# Designing a minibinder against an acyltransferase

The target was an acyltransferase from Hymenobacter sp. HDW8.

Target sequence: MYITTAAQIGDYTHLSPYITVIGGAQSTLIVEDFVTIAAGSRLICGSDRFMGDGFTSVTAPEQYRDTVDFGTIRCAKFSGIGTNVVIMPNVTIAEGSVIGACSLVTKDTEPWTIYVGVPARPIKIRPRAKMLEYAKQLGY

Starting binder sequence: SPKIKIYEDDGHINPELELPKGKLTIEVDEEKNIMTFILEDKNDKLVEAIVKAAKKTGKFTVKVEEKGDKATITIKKKN

Modelled complex:
């Protein structure tokens, strides 16, 4: 995992290889309990201001650079992030929500709902009953 | 058991994390090449796994500070 942000990581989590978490030290990734993030996913917790008045290149002289928009990505409890997913700043992946591979997530998701596509859209309700029962048996 | 790797690539400290139990906070200072792991509810197995992973390559200085139930692990790339 390549990470430039702060992070909070819960119990029973798996952060797979080649994940990038960007946005600088003032941006945050929150990974709640029972979350898996699959390989190659890009978590853009903070981003350059493409609608700003300055250059986005860090090699440009500082006086001509725009500011970075700092933010938070939250992967709520029981959520799953597929391979090569891109998540935009300030997005919450709701409890039990799953993002299919190669998707672009630009907005908060609904709980226990599977999203796919560019941009990601809801396609199916995810079963929860067994997962919630197992979590309760573990004290969650 | 936690599965943790900590390696250096192009001056950056890269963690790989599979956490069975134990909450973990990460802070990054890219300019100083420092990564800090913070456990608010200290987990001796998780602390040991992080320290072991950080020391495995010989490429990092590792500092552990423990106060009450809090542990802070500071990892810095050696010169």
């Amino acid at each position: 995992m390549y990470i430039t942000t702060a992070a909070q990581i819960g119990d029973y989590t798996h952060l797979s290889p080649y994940i990038t978490v960007i946005g600088g030290a003032q941006s945050t990734l929150i990974v709640e309990d029972f979350v898996t993030i699959a390989a190659g996913s890009r978590l853009i917790c903070g981003s350059d201001r493409f609608m700003g008045d300055g250059f986005t290149s860090v090699t440009a002289p500082e006086q001509y650079r725009d500011t970075v928009d700092f933010g938070t990505i939250r992967c709520a409890k029981f959520s799953g992030i597929g391979t090569n997913v891109v998540i935009m700043p300030n997005v919450t992946i709701a409890e039990g929500s799953v993002i299919g591979a190669c998707s672009l997530v630009t907005k908060d998701t609904e709980p226990w709902t599977i999203y796919v596509g560019v941009p990601a859209r809801p396609i199916k309700i995810r079963p929860r009953a067994k997962m919630l029962e197992y979590a309760k048996q573990l004290g969650y | 058991s936690p599965k943790i790797k900590i390696y250096e690539d192009d001056g950056h400290i890269n963690p790989e994390l599979e956490l069975p139990k134990g909450k973990l906070t990460i802070e990054v200072d890219e300019e100083k090449n420092i990564m800090t792991f913070i456990l608010e509810d200290k987990n001796d197995k998780l602390v040991e796994a992080i320290v072991k992973a950080a020391k495995k390559t010989g490429k990092f200085t590792v500092k552990v500070e423990e106060k009450g139930d809090k542990a802070t692990i500071t990892i810095k790339k050696k010169n």

Nothing here was measured in the laboratory: every structure and outcome is a computed prediction.

## The paired strands and the loop between them

Trial 1 combined the swaps P15V and E18Q, and the predicted effect was positive. Both sat in the binder's second strand. P15 had rested against target M1 and I3, while V15 kept only the backbone hydrogen bonding to M1. Q18 lay against target H14, as the glutamate had. Elsewhere, binder N14 and E30 gained contacts with target Y2. Valine generally suits a strand better than proline, which may have helped, but neither swap was tested alone. Both entered the working design.

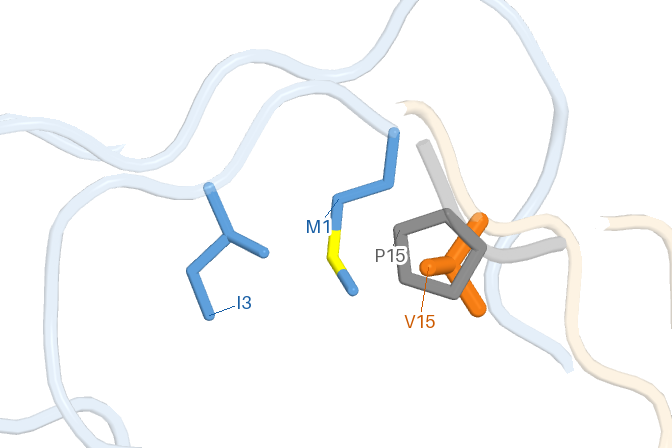
P15V is shown with the old side chain in gray, the new one in orange, and target M1 and I3 in blue. Here and below, any dashes link polar atoms that lie close in one sampled model; the text follows the consensus of the predictions, so the two can differ.

In trial 2, I26Y was predicted to destabilize the complex severely. I26, in the binder's third strand, had paired its backbone with target A7 and set its side chain against target I9. With tyrosine there, the binder could not be placed reliably, leaving no new contacts to interpret. The larger ring may not have fitted a space suited to isoleucine. I26 stayed.

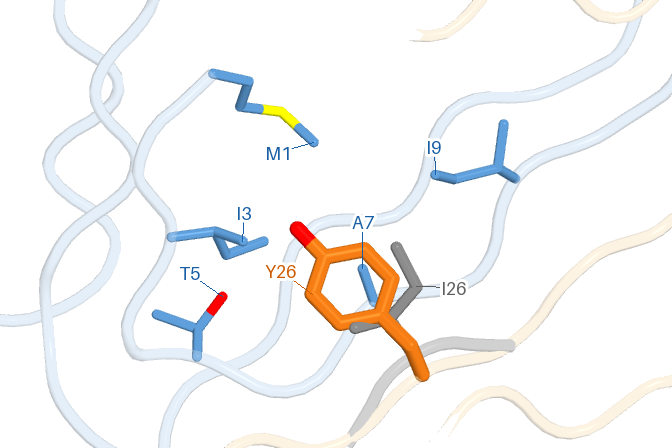
I26Y is shown with target M1, I3, T5, A7 and I9.

Trial 3 paired K21R with L24D, for a strongly negative predicted effect. In the binder's loop, K21 had only grazed the target, whereas R21 lay against target Y12 and hydrogen-bonded to it and to the backbone of target L138. In the third strand, D24 preserved leucine's backbone pairing with target I9. Placing a carboxylate near that hydrophobic residue could have been costly, although the arginine cannot be cleared. Despite the added contacts, both swaps were dropped.

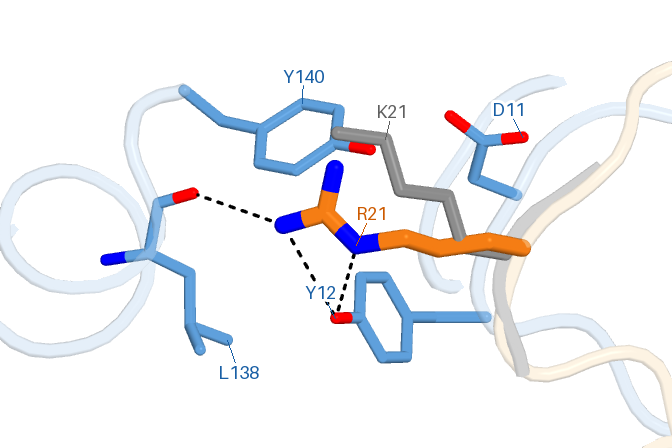
K21R appears beside target D11, Y12, L138 and Y140.

Trial 4 brought N14H, Q18E and E40D, and its predicted effect was neutral. In the second strand, N14 had leaned on target M1 and Y2, which histidine merely brushed. Binder position 18 met target H14 as either an amide or an acid, and loop position 40 had no lasting target contact in either form. Neither the close fit at 14 nor the charge at 18 seemed critical, unless their effects cancelled. The working design was unchanged.

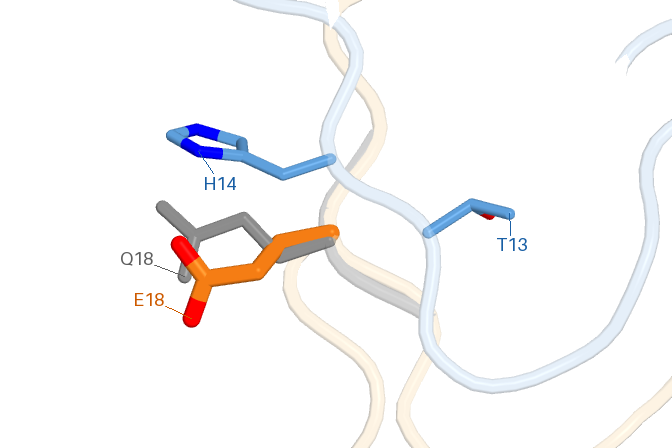
Q18E is drawn with target T13 and H14.

E27L, in trial 5, left predicted stability about where it was. This third-strand glutamate had made no consistent contact, and leucine only just reached target A6. Such a glancing touch probably buried too little hydrophobic surface to matter, and the swap was not kept.

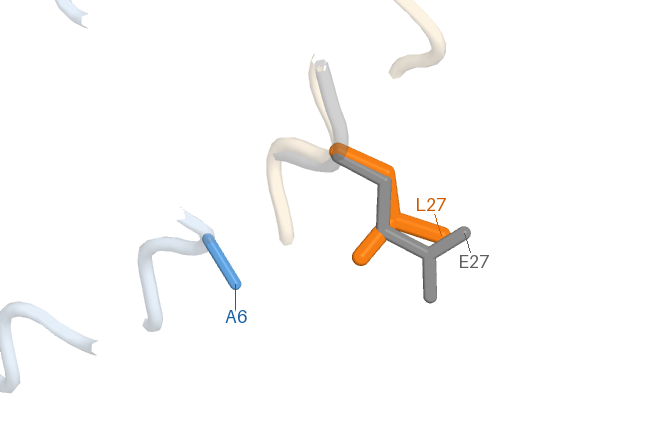
E27L is shown next to target A6.

Trial 6 tested E16D, which was predicted to stabilize the complex. Like the glutamate, this second-strand aspartate sat against target P17, but it also hydrogen-bonded to the backbone of target M1. Binder K21 settled against target Y12 as well. The swap preserved the charge and removed one methylene group, so the likely explanation was geometric: a shorter side chain held its carboxylate where the target backbone could use it. D16 joined the working design.

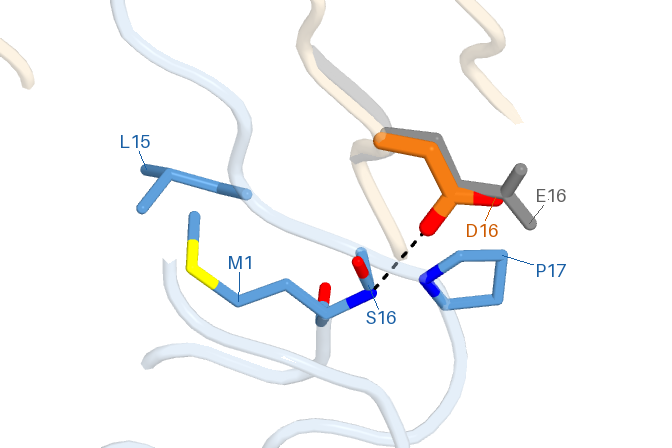
E16D appears with target M1, L15, S16 and P17.

For trial 7, which combined P20G, E27L and V28P, the predicted effect was positive. In the loop, G20 retained proline's backbone bonding to target Y12. In the third strand, L27 now rested on target A6, which E27 had not engaged, and P28 contacted target T4 and T5 where valine had met I3 and T4. Binder E30 also drew up against target Y2. Because E27L alone had been neutral, the gain presumably needed at least one of the other swaps, perhaps through a change in backbone shape. All three were carried forward.

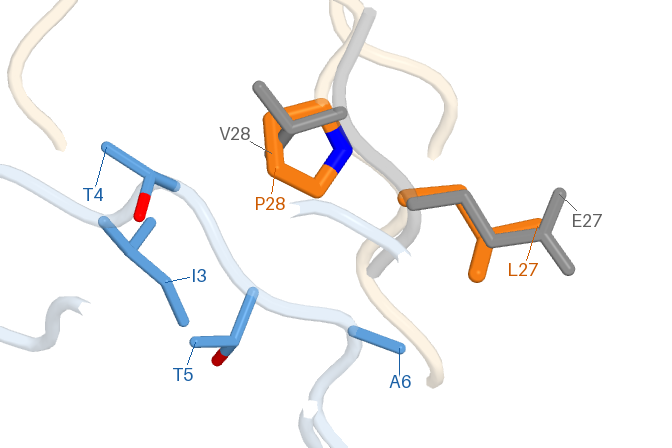
V28P and E27L are shown along target I3, T4, T5 and A6.

## Around the target's N-terminus

In trial 8, H12R made no appreciable difference to predicted stability. The second-strand histidine had both lain against target Y2 and hydrogen-bonded to it, and arginine kept only the packing. Binder N14 also lost its hydrogen bond to that tyrosine's backbone. Covering the ring may have mattered more than these particular polar contacts. The working design retained H12.

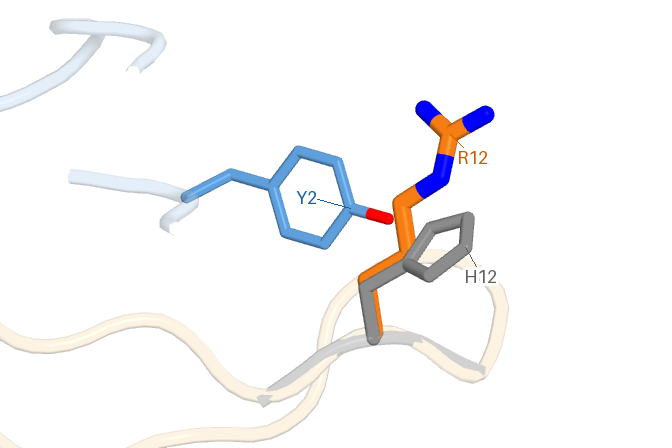
H12R is drawn beside target Y2.

Trial 9 introduced V15W, L19T and K21V, a set predicted to destabilize the complex greatly. W15 spread across target M1, I3, A7, I9 and L15 but gave up valine's backbone pairing with M1. Farther along the second strand, L19 had touched target I9 and paired with target T13, whereas threonine made only faint contacts. V21 stayed against target Y12, like the lysine, while binder E30 lost its packing with target Y2 and T4. Broad hydrophobic contact apparently could not make up for disrupted strand pairing, though no single swap could be blamed. None was kept.

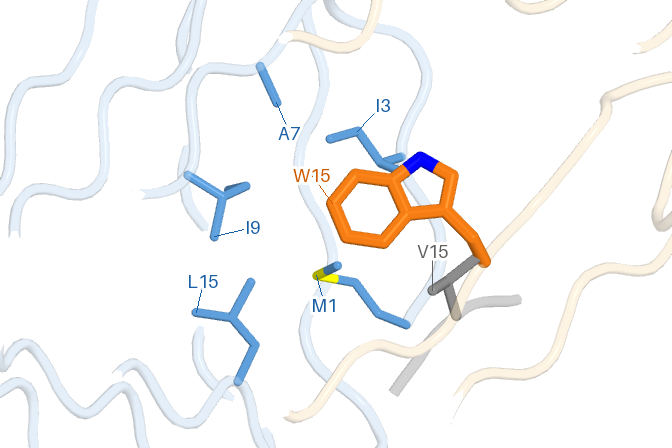
V15W is shown among target M1, I3, A7, I9 and L15.

The predicted effect of V15R with K21E, in trial 10, was sharply negative. R15 lost the backbone pairing with target M1 and only skimmed target M1 and L15, while E21 still met target Y12. Binder L24 gained contact with target I9, but binder D16 and E30 lost their hydrogen bonds to target M1 and Y2, and binder K23 its salt bridge to target D11. A large residue at 15 had again coincided with lost pairing, and glutamate near target D11 may have added repulsion. The two explanations could not be separated, and both swaps were discarded.

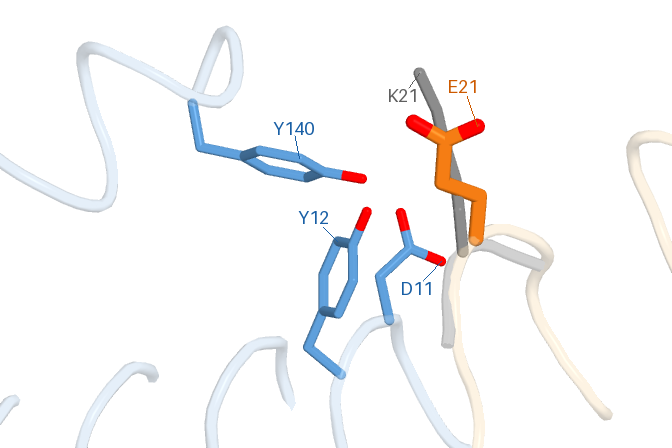
K21E appears with target D11, Y12 and Y140.

## The loop facing target D11

Trial 11, K23G, was predicted neither to stabilize nor to destabilize the complex. The lysine had lain along target D11 and formed salt bridges with target D11 and D33. Glycine replaced these with a hydrogen bond from its backbone to D11. Surface salt bridges often yield little net benefit because water already solvates their charges well, which could explain the even trade. K23 remained in the working design.

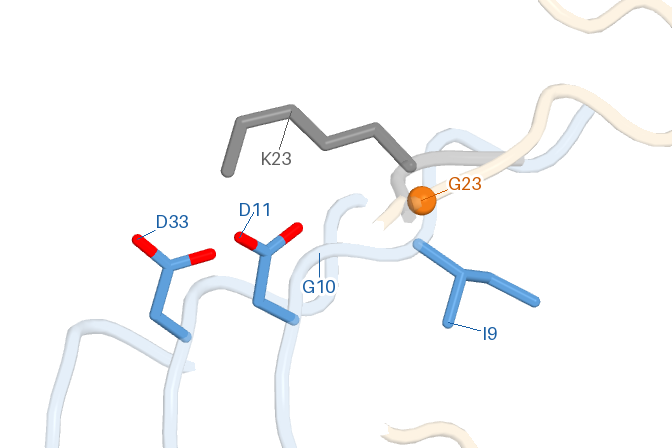
K23G is drawn with target I9, G10, D11 and D33.

In trial 12, G22P had a negative predicted effect. The glycine backbone had hydrogen-bonded to target D11, which proline scarcely reached. The neighbors adjusted: binder K21 moved against that aspartate, and binder K23 exchanged its packing there for a backbone hydrogen bond. Proline lacks an amide hydrogen and cannot adopt many of glycine's conformations, and either limitation could have hurt this loop. The swap was rejected.

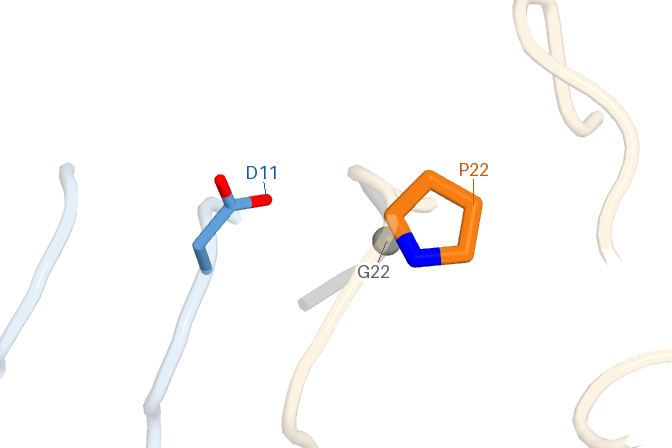
G22P is shown beside target D11.

## The surface around target I9 and L15

L17R, tested in trial 13, was predicted to destabilize the complex. This second-strand leucine had met target L15 through both backbone pairing and side-chain contact. Arginine kept these, reached target I9, and hydrogen-bonded to target T13 and the backbone of target G10. Elsewhere, binder K23 gained a backbone bond to target D11, and binder H12 lost its bond to target Y2. The new hydrogen bonds probably did not repay the cost of drawing a charge out of water and in among hydrophobic residues. L17 stayed.

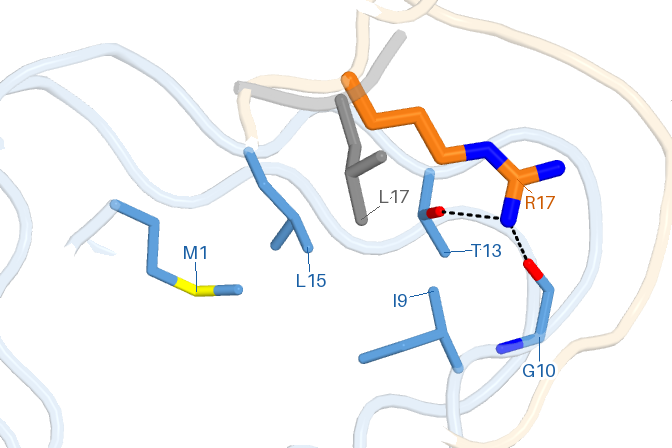
L17R appears among target M1, I9, G10, T13 and L15.

Trial 14 tried L17M, with an essentially neutral predicted effect. Methionine reproduced leucine's backbone pairing and side-chain contact with target L15. Set beside the arginine result, this suggested that nonpolar character mattered more here than exact shape. The working design kept leucine.

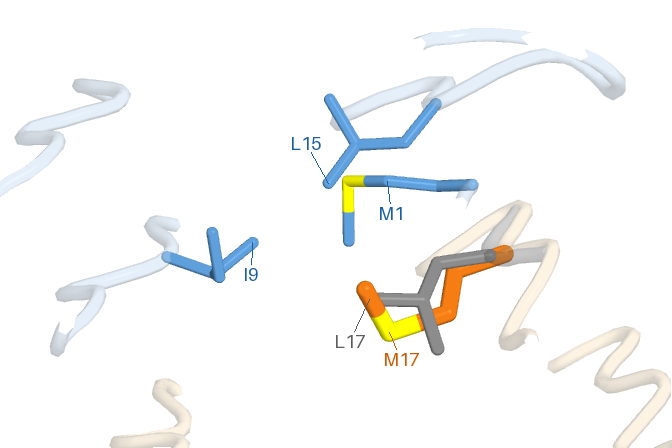
L17M is shown with target M1, I9 and L15.

N14Y and L24V together, in trial 15, left predicted stability much the same. Y14 still lay against target Y2 but lacked asparagine's bond to that residue's backbone and its contact with target M1. Binder H12 also lost its hydrogen bond to target Y2. V24 maintained the backbone pairing with target I9 and added side-chain contact, as suits a compact, strand-favoring residue. The swaps may each have been harmless or may have offset one another, and neither was adopted.

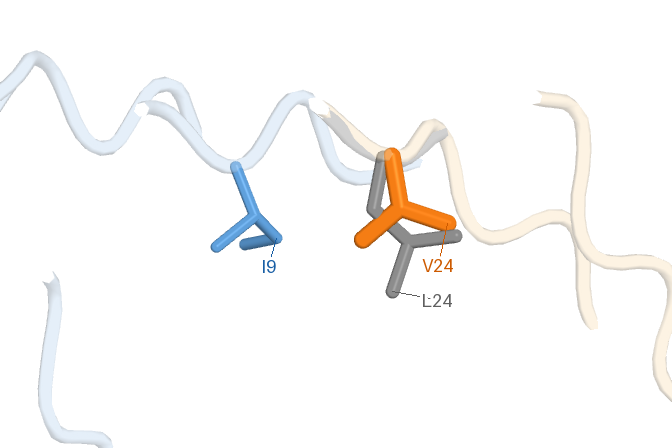
L24V is drawn next to target I9.

Trial 16 combined L17E, G20D and K21R, and the predicted effect was negative. E17 kept leucine's contacts with target L15 and added hydrogen bonds to that residue's backbone and to target T13. D20 retained the backbone bonding to target Y12 and also leaned on it. R21 extended beyond target Y12 to bond with target Y140 and the backbone of target L138, while binder K23 lost its packing against target D11. A penalty for charge at 17 would agree with trial 13, although the loop swaps could also have contributed. All three were set aside.

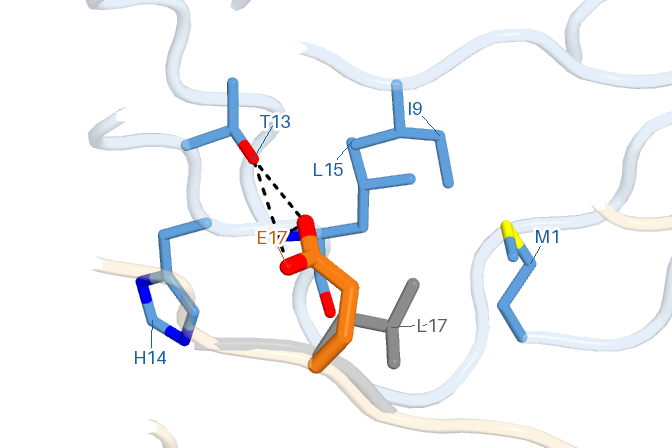
L17E appears with target M1, I9, T13, H14 and L15.

In trial 17, the predicted effect of L17I with E30M was negligible. I17 held the backbone pairing with target L15 without leucine's side-chain contact. M30, in the loop after the third strand, covered target Y2 and T4 as glutamate had, but neither it nor binder H12 now hydrogen-bonded to that tyrosine. The result fitted a tolerance for nonpolar residues at 17 and a modest role for those hydrogen bonds. The working design did not change.

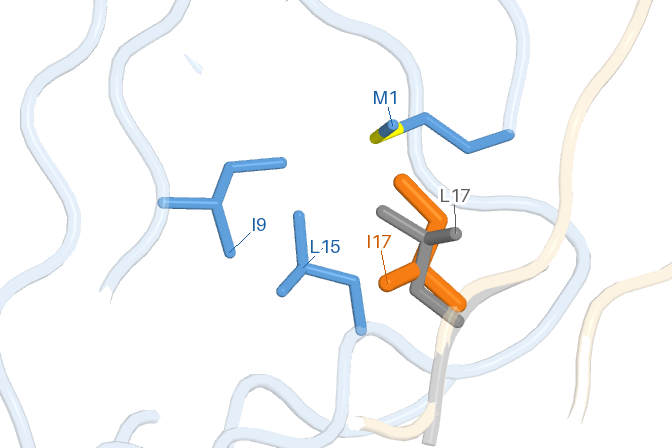
L17I is drawn with target M1, I9 and L15.

Trial 18 made the swap L24W, which was predicted to destabilize the complex. Tryptophan kept leucine's backbone pairing with target I9 and added side-chain contact with it, so the contacts alone did not explain the loss. Valine had made the same kinds of contact in a neutral trial, hinting that the bulk of the indole ring was the difficulty. L24 was retained.

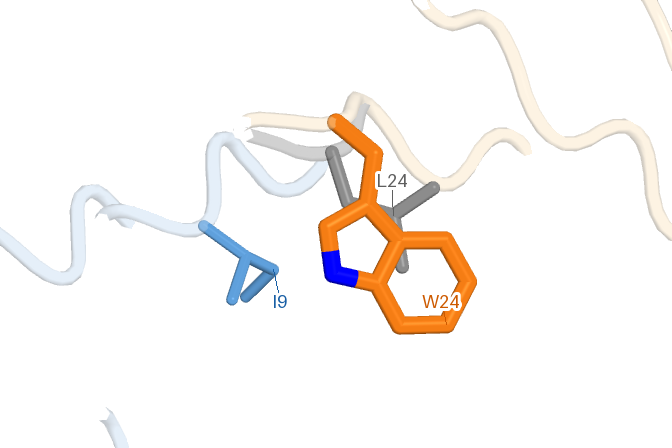
L24W is shown beside target I9.

## The interface as a whole

The best design overall was the working design from trial 7, carrying P15V, E16D, E18Q, P20G, E27L and V28P. It was predicted to form a far more stable complex than the starting binder, and its interface was modelled with confidence.

Final binder sequence: SPKIKIYEDDGHINVDLQLGKGKLTILPDEEKNIMTFILEDKNDKLVEAIVKAAKKTGKFTVKVEEKGDKATITIKKKN

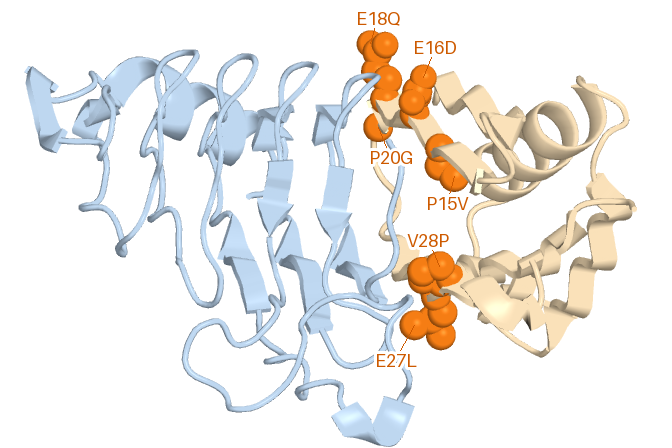
The whole final complex is shown with the target in pale blue, the binder in pale orange, and side chains that differ from the start as orange spheres.

The predictions favored a binder that paired its backbone with the target's N-terminal segment. Binder positions 15, 17, 19 and 20 bonded to target M1, L15, T13 and Y12, respectively, and binder positions 24 and 26 to target I9 and A7. Along these strands, moderate-sized hydrophobic side chains fared best: valine at 15, leucine, methionine or isoleucine at 17, leucine at 19, leucine or valine at 24, and isoleucine at 26. The evidence at 15 and 19 came only from combined swaps.

Around that core, the predictions favored aspartate at binder position 16, within reach of the target M1 backbone, and glycine at 22, beside target D11. Binder G20, L27 and P28 were favored as a group. Binder positions 12, 14, 18, 23 and 30 appeared more forgiving, even when a hydrogen bond or salt bridge was lost.

The predictions argued against charge at binder position 17, large aromatic rings at 24 or 26, and proline at 22. Less certainly, they also disfavored bulky residues at 15, threonine at 19, aspartate at 24 and replacements for K21, all tried only alongside other swaps. Extra contacts often accompanied a less stable predicted complex, so the favored course was to preserve the backbone pairing and match each side chain's size and polarity to its surroundings.